# Shaping an antibody against a Bacteroidota amino acid aminotransferase

The surface this antibody covers on its target, an amino acid aminotransferase from Bacteroidota, consists mostly of loops. Lysines and acidic residues lie close together there, alongside a tyrosine and a phenylalanine.

Target sequence: MKKLFILLCMTVSSFVASAQSANTFGKEINDKKAIEASALPAKMGDKTEMEAKVSGTVESVCQVKGCWMKVKLDNGETMRVMFKDYGFFVPKDIAGKTVVFEGEAQKKMVPVEHLQHYAKDAGQSKEEIAKITEPKQELTFIADGVLVK

Starting antibody Fv: VH: DVQLQESGPSLVKPSQTLSLTCSVTGDSVTTGAWSWIRKFPGNRLEYMGFVFADGDKSYNPSLKSRISITRDTSKNQYYLDLNSVTTEDTATYYCANSAYEYWGQGTLVTVSA VL: DIVLTQSPATLSVTPGNSVSLSCRASQSVKDNLHWYQQKSHESPRLLIKYAKERLSGIPSRFSGSGSGTDFTLSINSVETEDFGMYFCQQDYKKPYTFGGGTKLEIK

Predicted starting complex, target first:
């Protein structure tokens, strides 16, 4: 995984990169040609994986270190967005903001241990975590980069 | 400030298990991912594998049956075990964080009878 | 496995001159190609990520270009501190792989 450090810039030559680096995490990306997150399931169709650039609203972020976020879909559904190889993190306080992210959408079976880990990271109680006993097929996303608007 | 430090034996006999420790300060092994990489004589670098915060592991298939990467969260350390070594496992071993921005200084392990 | 072929294996240069180091991938890695420097007795140092993104603190004389299968690391006006090994690395498809390296040495 890679960390994007926004080191202070002593030079004017980082003018454009600094502006995007301040709100860009992981790979530097822009917001051009992003599809809405709510359209992603339909665009995916029967595929189990698909590369995409997506725009959506953050519902929640991992409160441990910002190592995943949930992005709103339709009908109260959410999609977990993870970051490639845990190589970067997003700010923990971006719920409600619009993000653009680029990477790969996946439909996969998520094991019980992973679901419990995510619930713990989200601050759920031991009682709530203990109710997670079965794996679940989920739409997930592995992002190479995130732009926070 | 994140720092990583490898420790372990510098000499291992063939057929034994090579065991190394990476001690981490300035960050927690319970978040992110933590890797092992090695550099052979002749400057060839090879990714060995990762341990992830969610408990998953990802190993180079060339090492699949021989490699184990584990962690001890109470000591903030993670470990490499490489079973059944041969002289071809002689290399400098590095631990590194997921972003590859922080590397240990490396430790030379020689496999020799 | 994706093979990264670096050329030349050794590049001798007088300080002040400019050089280009090549990395070719056996299949497309898109932009998932990164450049490292390793000086004698040091750990690898990440210089360029995603083919073109120079890390903070890396001198502007270093630049990266390319996409897909053909990548170049350029060093304008080589300085004495630049001598050492240079590796490309891909993280597009597991297992992640490194190139064989280019040794940059004083002429």
């Amino acid at each position: 995984m890679k960390k994007l450090f926004i080191l202070l810039c002593m030079t004017v030559s980082s003018f454009v990169a600094s502006a995007q680096s301040a709100n860009t995490f992981g790979k530097e990306i822009n917001d051009k040609k992003a599809i809405e997150a709510s359209a992603l399931p339909a665009k995916m169709g029967d595929k189990t994986e698909m590369e995409a650039k997506v725009s959506g609203t953050v519902e929640s972020v991992c409160q441990v270190k910002g190592c995943w976020m949930k992005v709103k879909l339709d009908n109260g559904e959410t999609m977990r967005v993870m970051f490639k190889d845990y190589g970067f993190f997003v700010p923990k306080d971006i719920a409600g903001k619009t993000v653009v992210f680029e990477g790969e959408a996946q439909k996969k079976m998520v094991p019980v241990e992973h679901l419990q880990h995510y619930a713990k990271d989200a601050g759920q109680s031991k009682e709530e975590i203990a109710k997670i006993t079965e794996p679940k097929q989920e739409l997930t996303f592995i992002a190479d980069g995130v732009l926070v608007k | 400030d994140v720092q990583l430090q490898e420790s372990g034996p510098s000499l291992v006999k063939p057929s034994q298990t090579l065991s190394l420790t990476c001690s981490v300060t300035g960050d927690s092994v319970t978040t992110g991912a933590w890797s092992w990489i090695r550099k052979f004589p002749g400057n060839r670098l090879e990714y060995m594998g990762f341990v992830f915060a969610d408990g998953d592991k990802s190993y180079n298939p060339s090492l699949k049956s021989r490699i184990s990467i584990t962690r001890d969260t109470s000591k903030n350390q993670y470990y490499l075990d490489l079973n059944s070594v041969t002289t071809e496992d002689t290399a400098t071993y590095y631990c590194a964080n997921s972003a590859y921005e922080y590397w240990g200084q490396g430790t030379l392990v020689t496999v020799s009878a | 496995d994706i093979v990264l072929t670096q050329s030349p294996a050794t590049l001798s240069v007088t300080p002040g001159n400019s050089v280009s180091l090549s990395c070719r991938a056996s299949q497309s890695v898109k932009d998932n190609l990164h450049w490292y420097q390793q000086k004698s007795h040091e750990s690898p140092r990440l210089l360029i990520k995603y083919a073109k993104e120079r890390l903070s603190g890396i001198p502007s004389r270093f630049s990266g270009s390319g996409s897909g299968t053909d990548f170049t690391l350029s060093i304008n006006s080589v300085e004495t501190e630049d001598f050492g090994m240079y590796f490309c690395q891909q993280d597009y498809k597991k297992p992640y792989t490194f190139g064989g390296g280019t040794k940059l040495e004083i002429k």

Residues are numbered sequentially along each chain, not by an antibody convention. All structures and outcomes here are computed predictions, not measurements. Each step makes swaps in the reference, the best design so far.

## Step 1

The heavy-chain swaps are G to W at position 32 and S to M at 98. G32 grazes target Y86 and F89, while S98 hydrogen-bonds to the target's Y86 backbone.

In predicted binding, this is a setback. The antibody sits differently, with W32 against target Y86 and H117, and M98 against target H114 and H117. The added bulk may not fit the original arrangement.

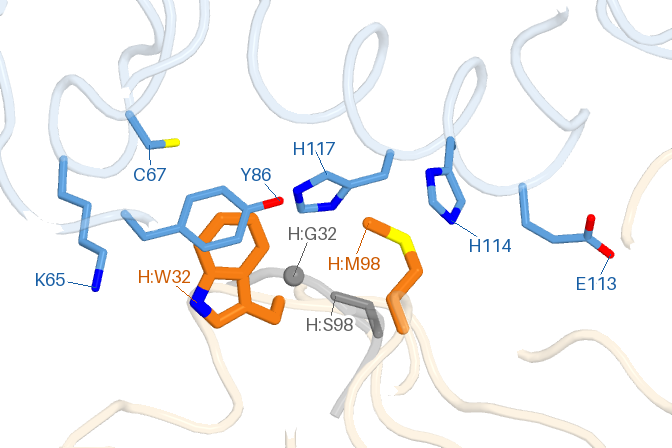
Heavy-chain G to W at 32 and S to M at 98 near target Y86, H114 and H117, with the old binder laid onto the new pose (old side chains gray, new orange, target blue). Throughout, dashed lines are the polar contacts of just the one model drawn; some don't hold up in repeat predictions, and the text doesn't count them.

## Step 2

The heavy-chain swaps, both in CDR-H3, are S to A at position 98 and Y to S at 102. S98 bonds to the target's Y86 backbone; Y102 makes no lasting contact.

Predicted binding deteriorates sharply, and no reliable placement emerges. The contacts do not explain so large a loss, though Y102 might support the loop's shape.

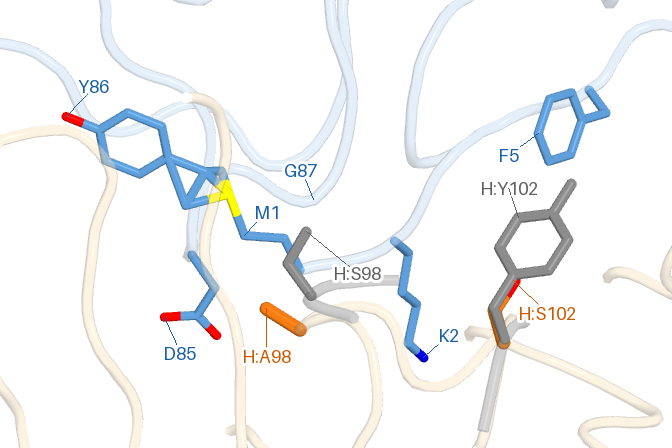
Heavy-chain S to A at 98 and Y to S at 102, laid onto the reference pose, with target D85, Y86 and G87.

## Step 3

In heavy-chain CDR-H2, the swaps are F to Y at position 52 and D to N at 54. F52 rests against target D85 and Y86; D54 hydrogen-bonds to target Y86 and touches H117.

Modeling suggests the antibody gains affinity, and this becomes the reference. Y52 keeps the ring's packing and adds a hydrogen bond to target D85, plausibly the source of the gain. N54 only brushes target Y86, and heavy-chain S98 loses its bond to that residue's backbone.

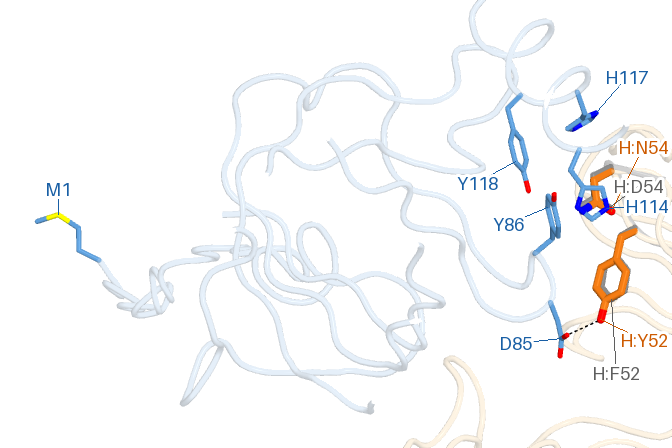
Heavy-chain F to Y at 52 and D to N at 54, with target D85, Y86 and H117.

## Step 4

The light-chain swaps are N to D at position 32 and E to Y at 53. N32 skims target K84. E53 lies against target E28 and bonds to its backbone, despite their like charges.

The pair is a large step backward in computed binding, leaving no trustworthy complex. The ring may be too bulky, or another acid unwelcome near light-chain D31 and D91.

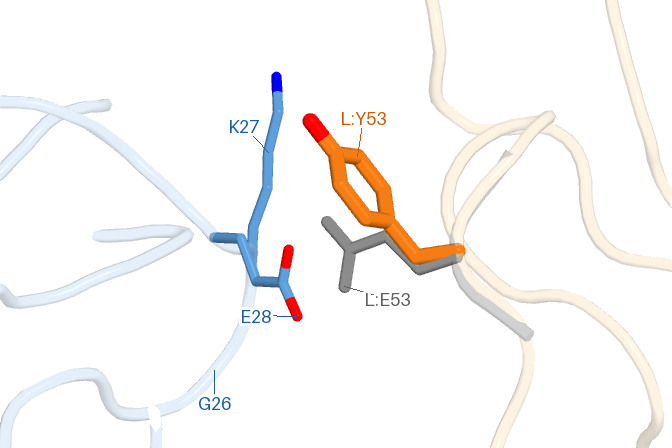
Light-chain E to Y at 53, laid onto the reference pose beside target G26, K27 and E28.

## Step 5

The swaps are heavy-chain A to W at position 33 and light-chain Y to E at 96. A33 lightly touches target D85 and Y86; Y96 hydrogen-bonds to target K84 and D85.

Binding is expected to weaken greatly, and the antibody's position is uncertain. Tryptophan probably crowds this target loop, while glutamate could repel its D85.

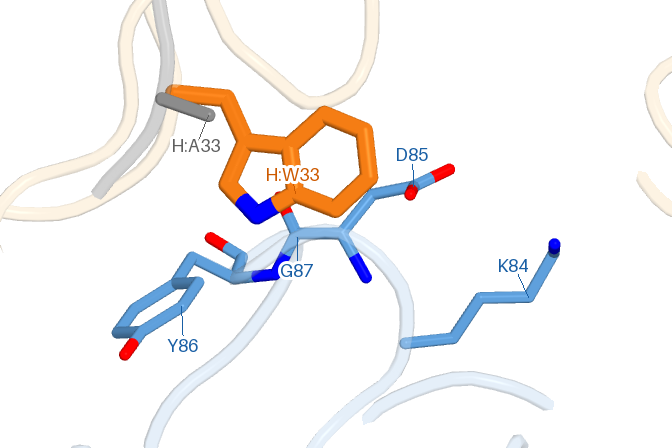
Heavy-chain A to W at 33, laid onto the reference pose beside target K84, D85 and Y86.

## Step 6

The swaps are heavy-chain T to I at position 31 and Y to I at 52, plus light-chain D to S at 91. T31 hydrogen-bonds to target K65, Y52 to target D85, and the D91 backbone to target K84.

Modeling suggests a severe loss of affinity, with no dependable pose. Removing the ring that lies against target D85 and Y86 may matter, but the three effects cannot be separated.

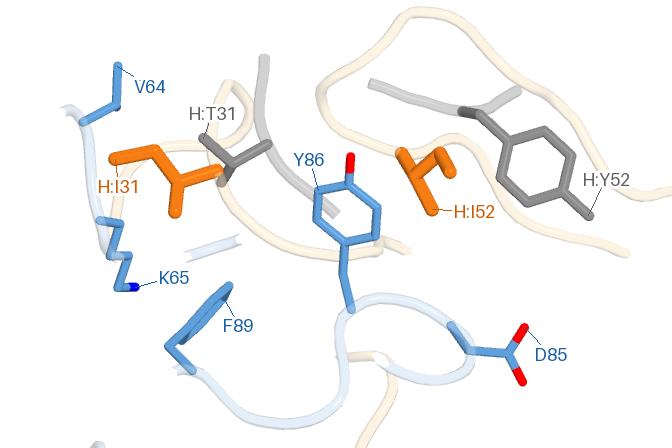
Heavy-chain T to I at 31 and Y to I at 52, with target K65, D85 and Y86.

## Step 7

The swaps are heavy-chain D to E at position 56 and S to G at 98, plus light-chain E to Q at 53. D56 has no steady partner, S98 now bonds to the target's D85 backbone, and E53 sits against target E28.

Predicted binding neither gains nor loses, so the reference stays. Q53 bonds to the backbone of target G26 and E28, while E56 and G98 merely graze target H114 and D85, respectively. Relief of charge repulsion may offset the lost serine bond.

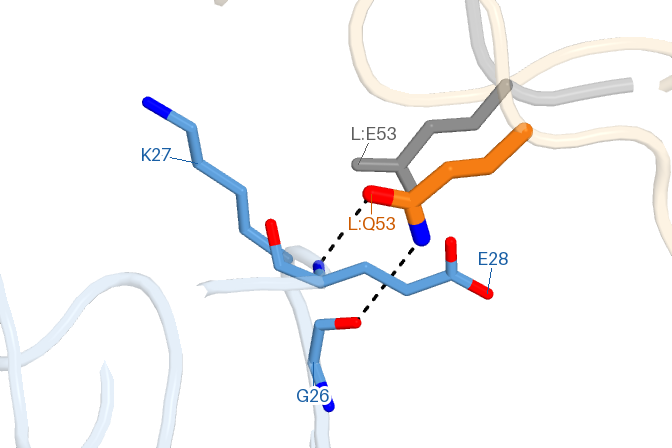
Light-chain E to Q at 53, with target G26, K27 and E28.

## Step 8

The swaps are heavy-chain D to L at position 27 and light-chain Y to R at 96. D27 forms a salt bridge with target K65; Y96 bonds to target K84 and D85.

Computed binding deteriorates markedly. R96 makes a salt bridge with target D85, but target K65 loses both its bridge and its hydrogen bond to heavy-chain T31. The new charge pair apparently cannot repay those losses and that of the tyrosine ring.

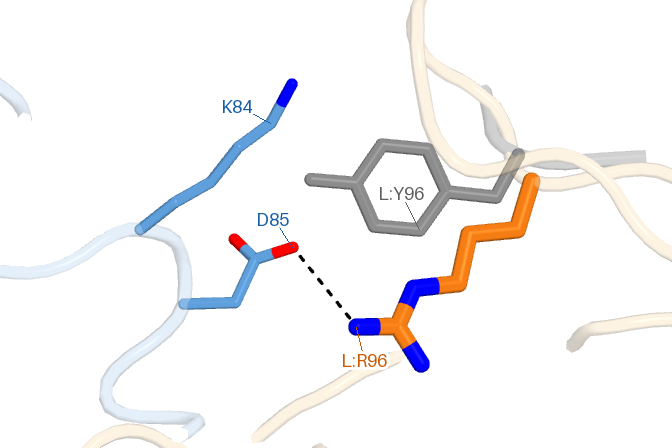
Light-chain Y to R at 96, with target K84 and D85.

## Step 9

The swaps are heavy-chain T to I at position 31, with light-chain Y to D at 50 and Y to N at 96. T31 contacts target K65, Y50 leans on target K27, and Y96 bonds to target K84 and D85.

The modeled antibody loses much of its affinity and finds no convincing placement. Short polar side chains probably cannot replace the broad packing surfaces of the tyrosines.

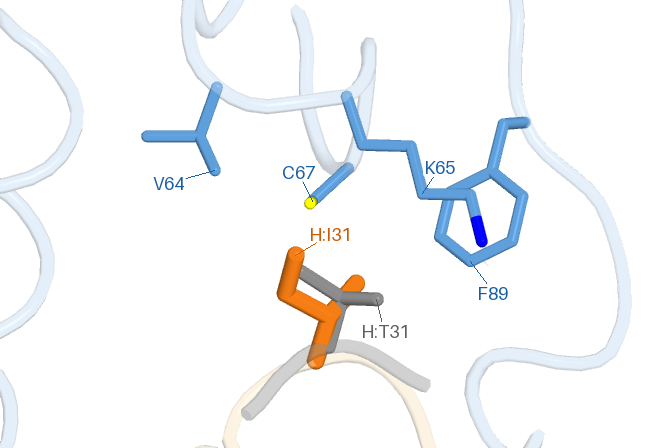
Heavy-chain T to I at 31, with target V64, K65 and F89.

## Step 10

In heavy-chain CDR-H1, the swaps are D to L at position 27 and A to V at 33. D27 pairs with target K65, and A33 just reaches target D85 and Y86.

For predicted binding, this is a major setback, with no reliable structure to inspect. Leucine cannot keep the salt bridge, and branched valine may crowd the target loop.

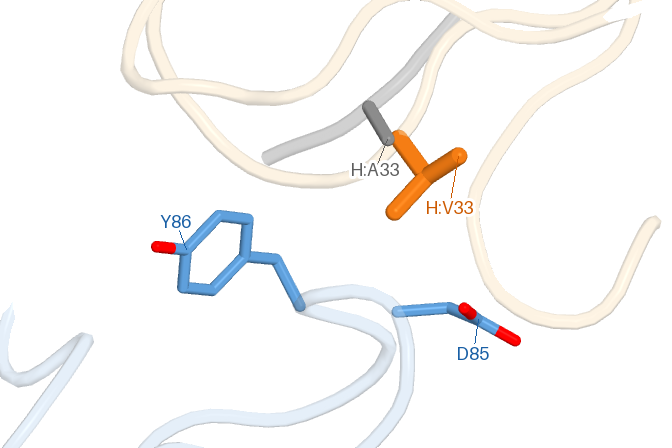
Heavy-chain A to V at 33, with target D85 and Y86.

## Step 11

The swaps are heavy-chain A to G at position 33 and light-chain E to Q at 53. A33 brushes target D85 and Y86; E53 holds its negative charge near target E28.

Binding is predicted to improve, and both swaps enter the reference. Neutral Q53 keeps the bond to the target's E28 backbone and also touches K27. G33 still makes little contact but may let its neighbors settle: heavy-chain N54 now packs against target Y86, and the heavy-chain A53 backbone bonds to target H117. Heavy-chain T31 loses its bond to target K65. Either swap could contribute to the gain.

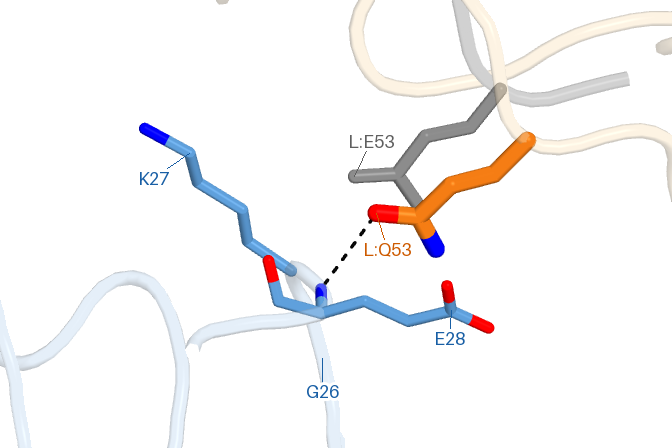
Light-chain E to Q at 53 beside target G26, K27 and E28.

## Step 12

The swaps are heavy-chain G to T at position 32 and Y to F at 52, plus light-chain D to E at 31. G32 skims target Y86 and F89, Y52 bonds to target D85, and D31 pairs with target K27.

Modeling suggests affinity holds about level, and the reference stands. T32 meets target F89, F52 keeps its packing without the hydrogen bond, and E31 preserves the salt bridge. Small gains and losses may cancel.

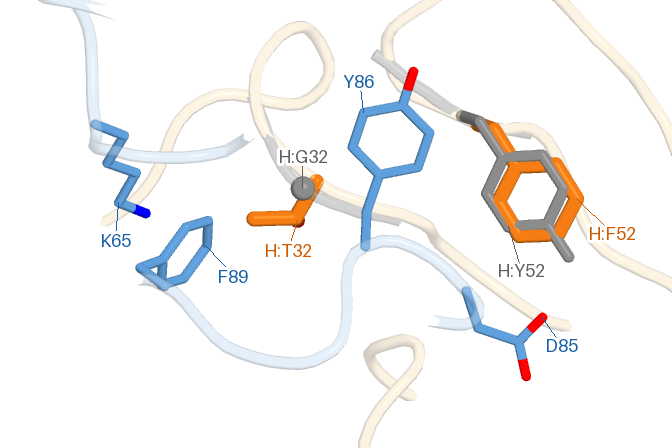
Heavy-chain Y to F at 52 and G to T at 32, with target D85, Y86 and F89.

## Step 13

The swaps are heavy-chain A to N at position 99, with light-chain D to S at 91 and Y to K at 92. A99 rests on target G87, D91 contacts target K84 close to the like-charged D85, and Y92 hardly reaches target E51.

Together they improve predicted binding and are carried forward. N99 hydrogen-bonds to the target's G87 backbone, S91 and light-chain N32 bond to target K84, and K92 forms a salt bridge with target E51. Better charge matching and new hydrogen bonds likely share the credit.

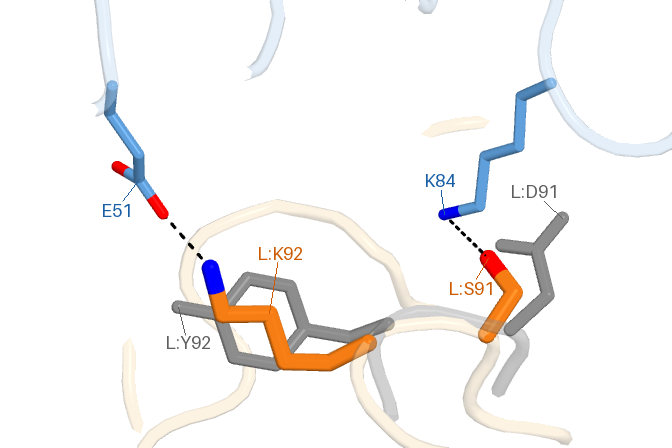
Light-chain D to S at 91 and Y to K at 92, with target E51 and K84.

## Step 14

The swaps are heavy-chain Y to H at position 52, with light-chain Y to I at 50 and S to G at 91. Y52 contacts target D85 and Y86, Y50 spans target K27 and D144, and S91 bonds to target K84.

Computed binding falls steeply. H52 retains only target Y86, I50 only target K27, and G91 only its backbone bond to target K84. Thinning several contacts at once probably explains the drop.

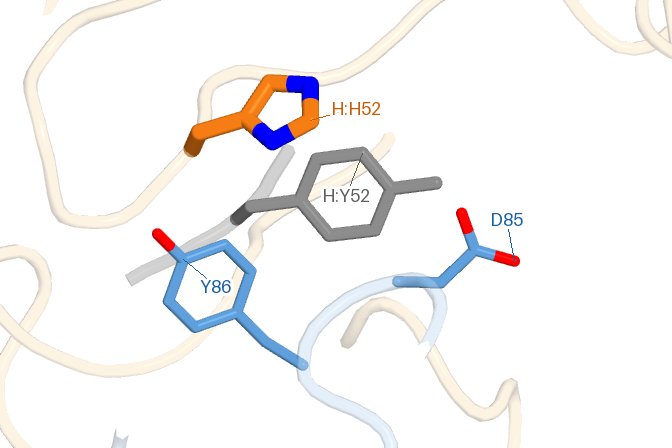
Heavy-chain Y to H at 52, with target D85 and Y86.

## Step 15

The swaps are heavy-chain G to P at position 33 and light-chain D to E at 31. G33 grazes target D85 and Y86; D31 pairs with target K27.

Modeling suggests a large loss of affinity and gives no credible pose. Since E31 is tolerated among the swaps of step 12, proline is the likelier cause, perhaps by distorting the CDR-H1 backbone.

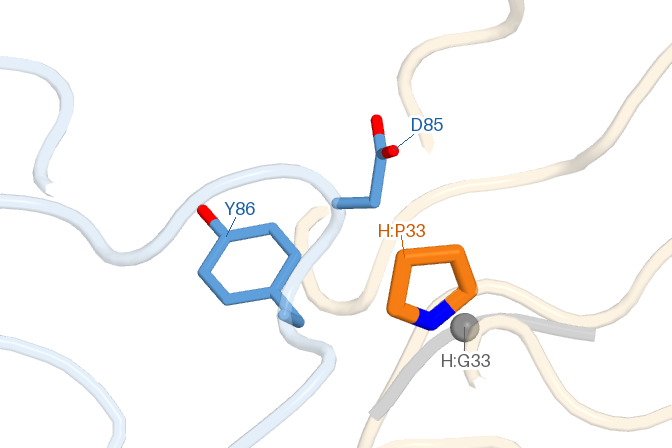
Heavy-chain G to P at 33, with target D85 and Y86.

## What this target wants

The best design comes from step 13 and includes the swaps of steps 3 and 11. It is predicted to bind far better than the start, with a confidently modeled interface.

Final sequence: VH: DVQLQESGPSLVKPSQTLSLTCSVTGDSVTTGGWSWIRKFPGNRLEYMGFVYANGDKSYNPSLKSRISITRDTSKNQYYLDLNSVTTEDTATYYCANSNYEYWGQGTLVTVSA VL: DIVLTQSPATLSVTPGNSVSLSCRASQSVKDNLHWYQQKSHESPRLLIKYAKQRLSGIPSRFSGSGSGTDFTLSINSVETEDFGMYFCQQSKKKPYTFGGGTKLEIK

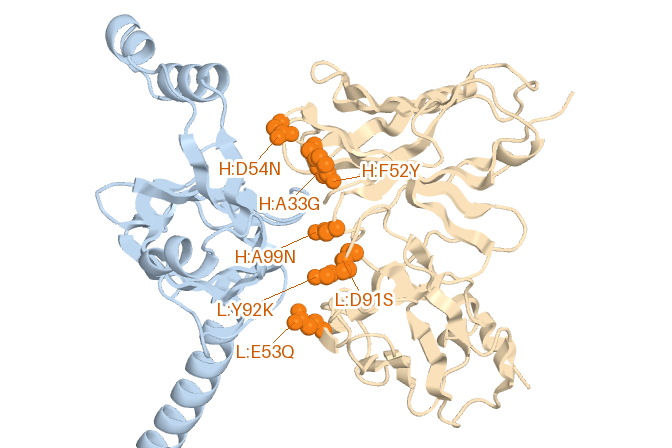
The final complex, with the target pale blue, the binder pale orange and side chains that differ from the start as orange spheres.

The predictions favor aromatic and neutral polar side chains around the target loop from K84 to G87. Heavy-chain Y52 and light-chain Y96 both pack against and bond to target D85, though phenylalanine appears tolerable at heavy-chain 52. Heavy-chain N54, S98 and N99 and light-chain N32 and S91 add hydrogen bonds.

They also favor opposite charges: heavy-chain D27 for target K65, light-chain D31 for target K27, light-chain K30 and K92 for target E51, and light-chain K94 for target D85. Near target K27 and E28, they prefer a ring at light-chain 50 and neutral glutamine at 53.

They argue against bulk or proline at heavy-chain 33, removing the acid at heavy-chain 27, and trading the interface tyrosines for smaller or charged residues. Because every step combines swaps, each preference at a single position remains an inference.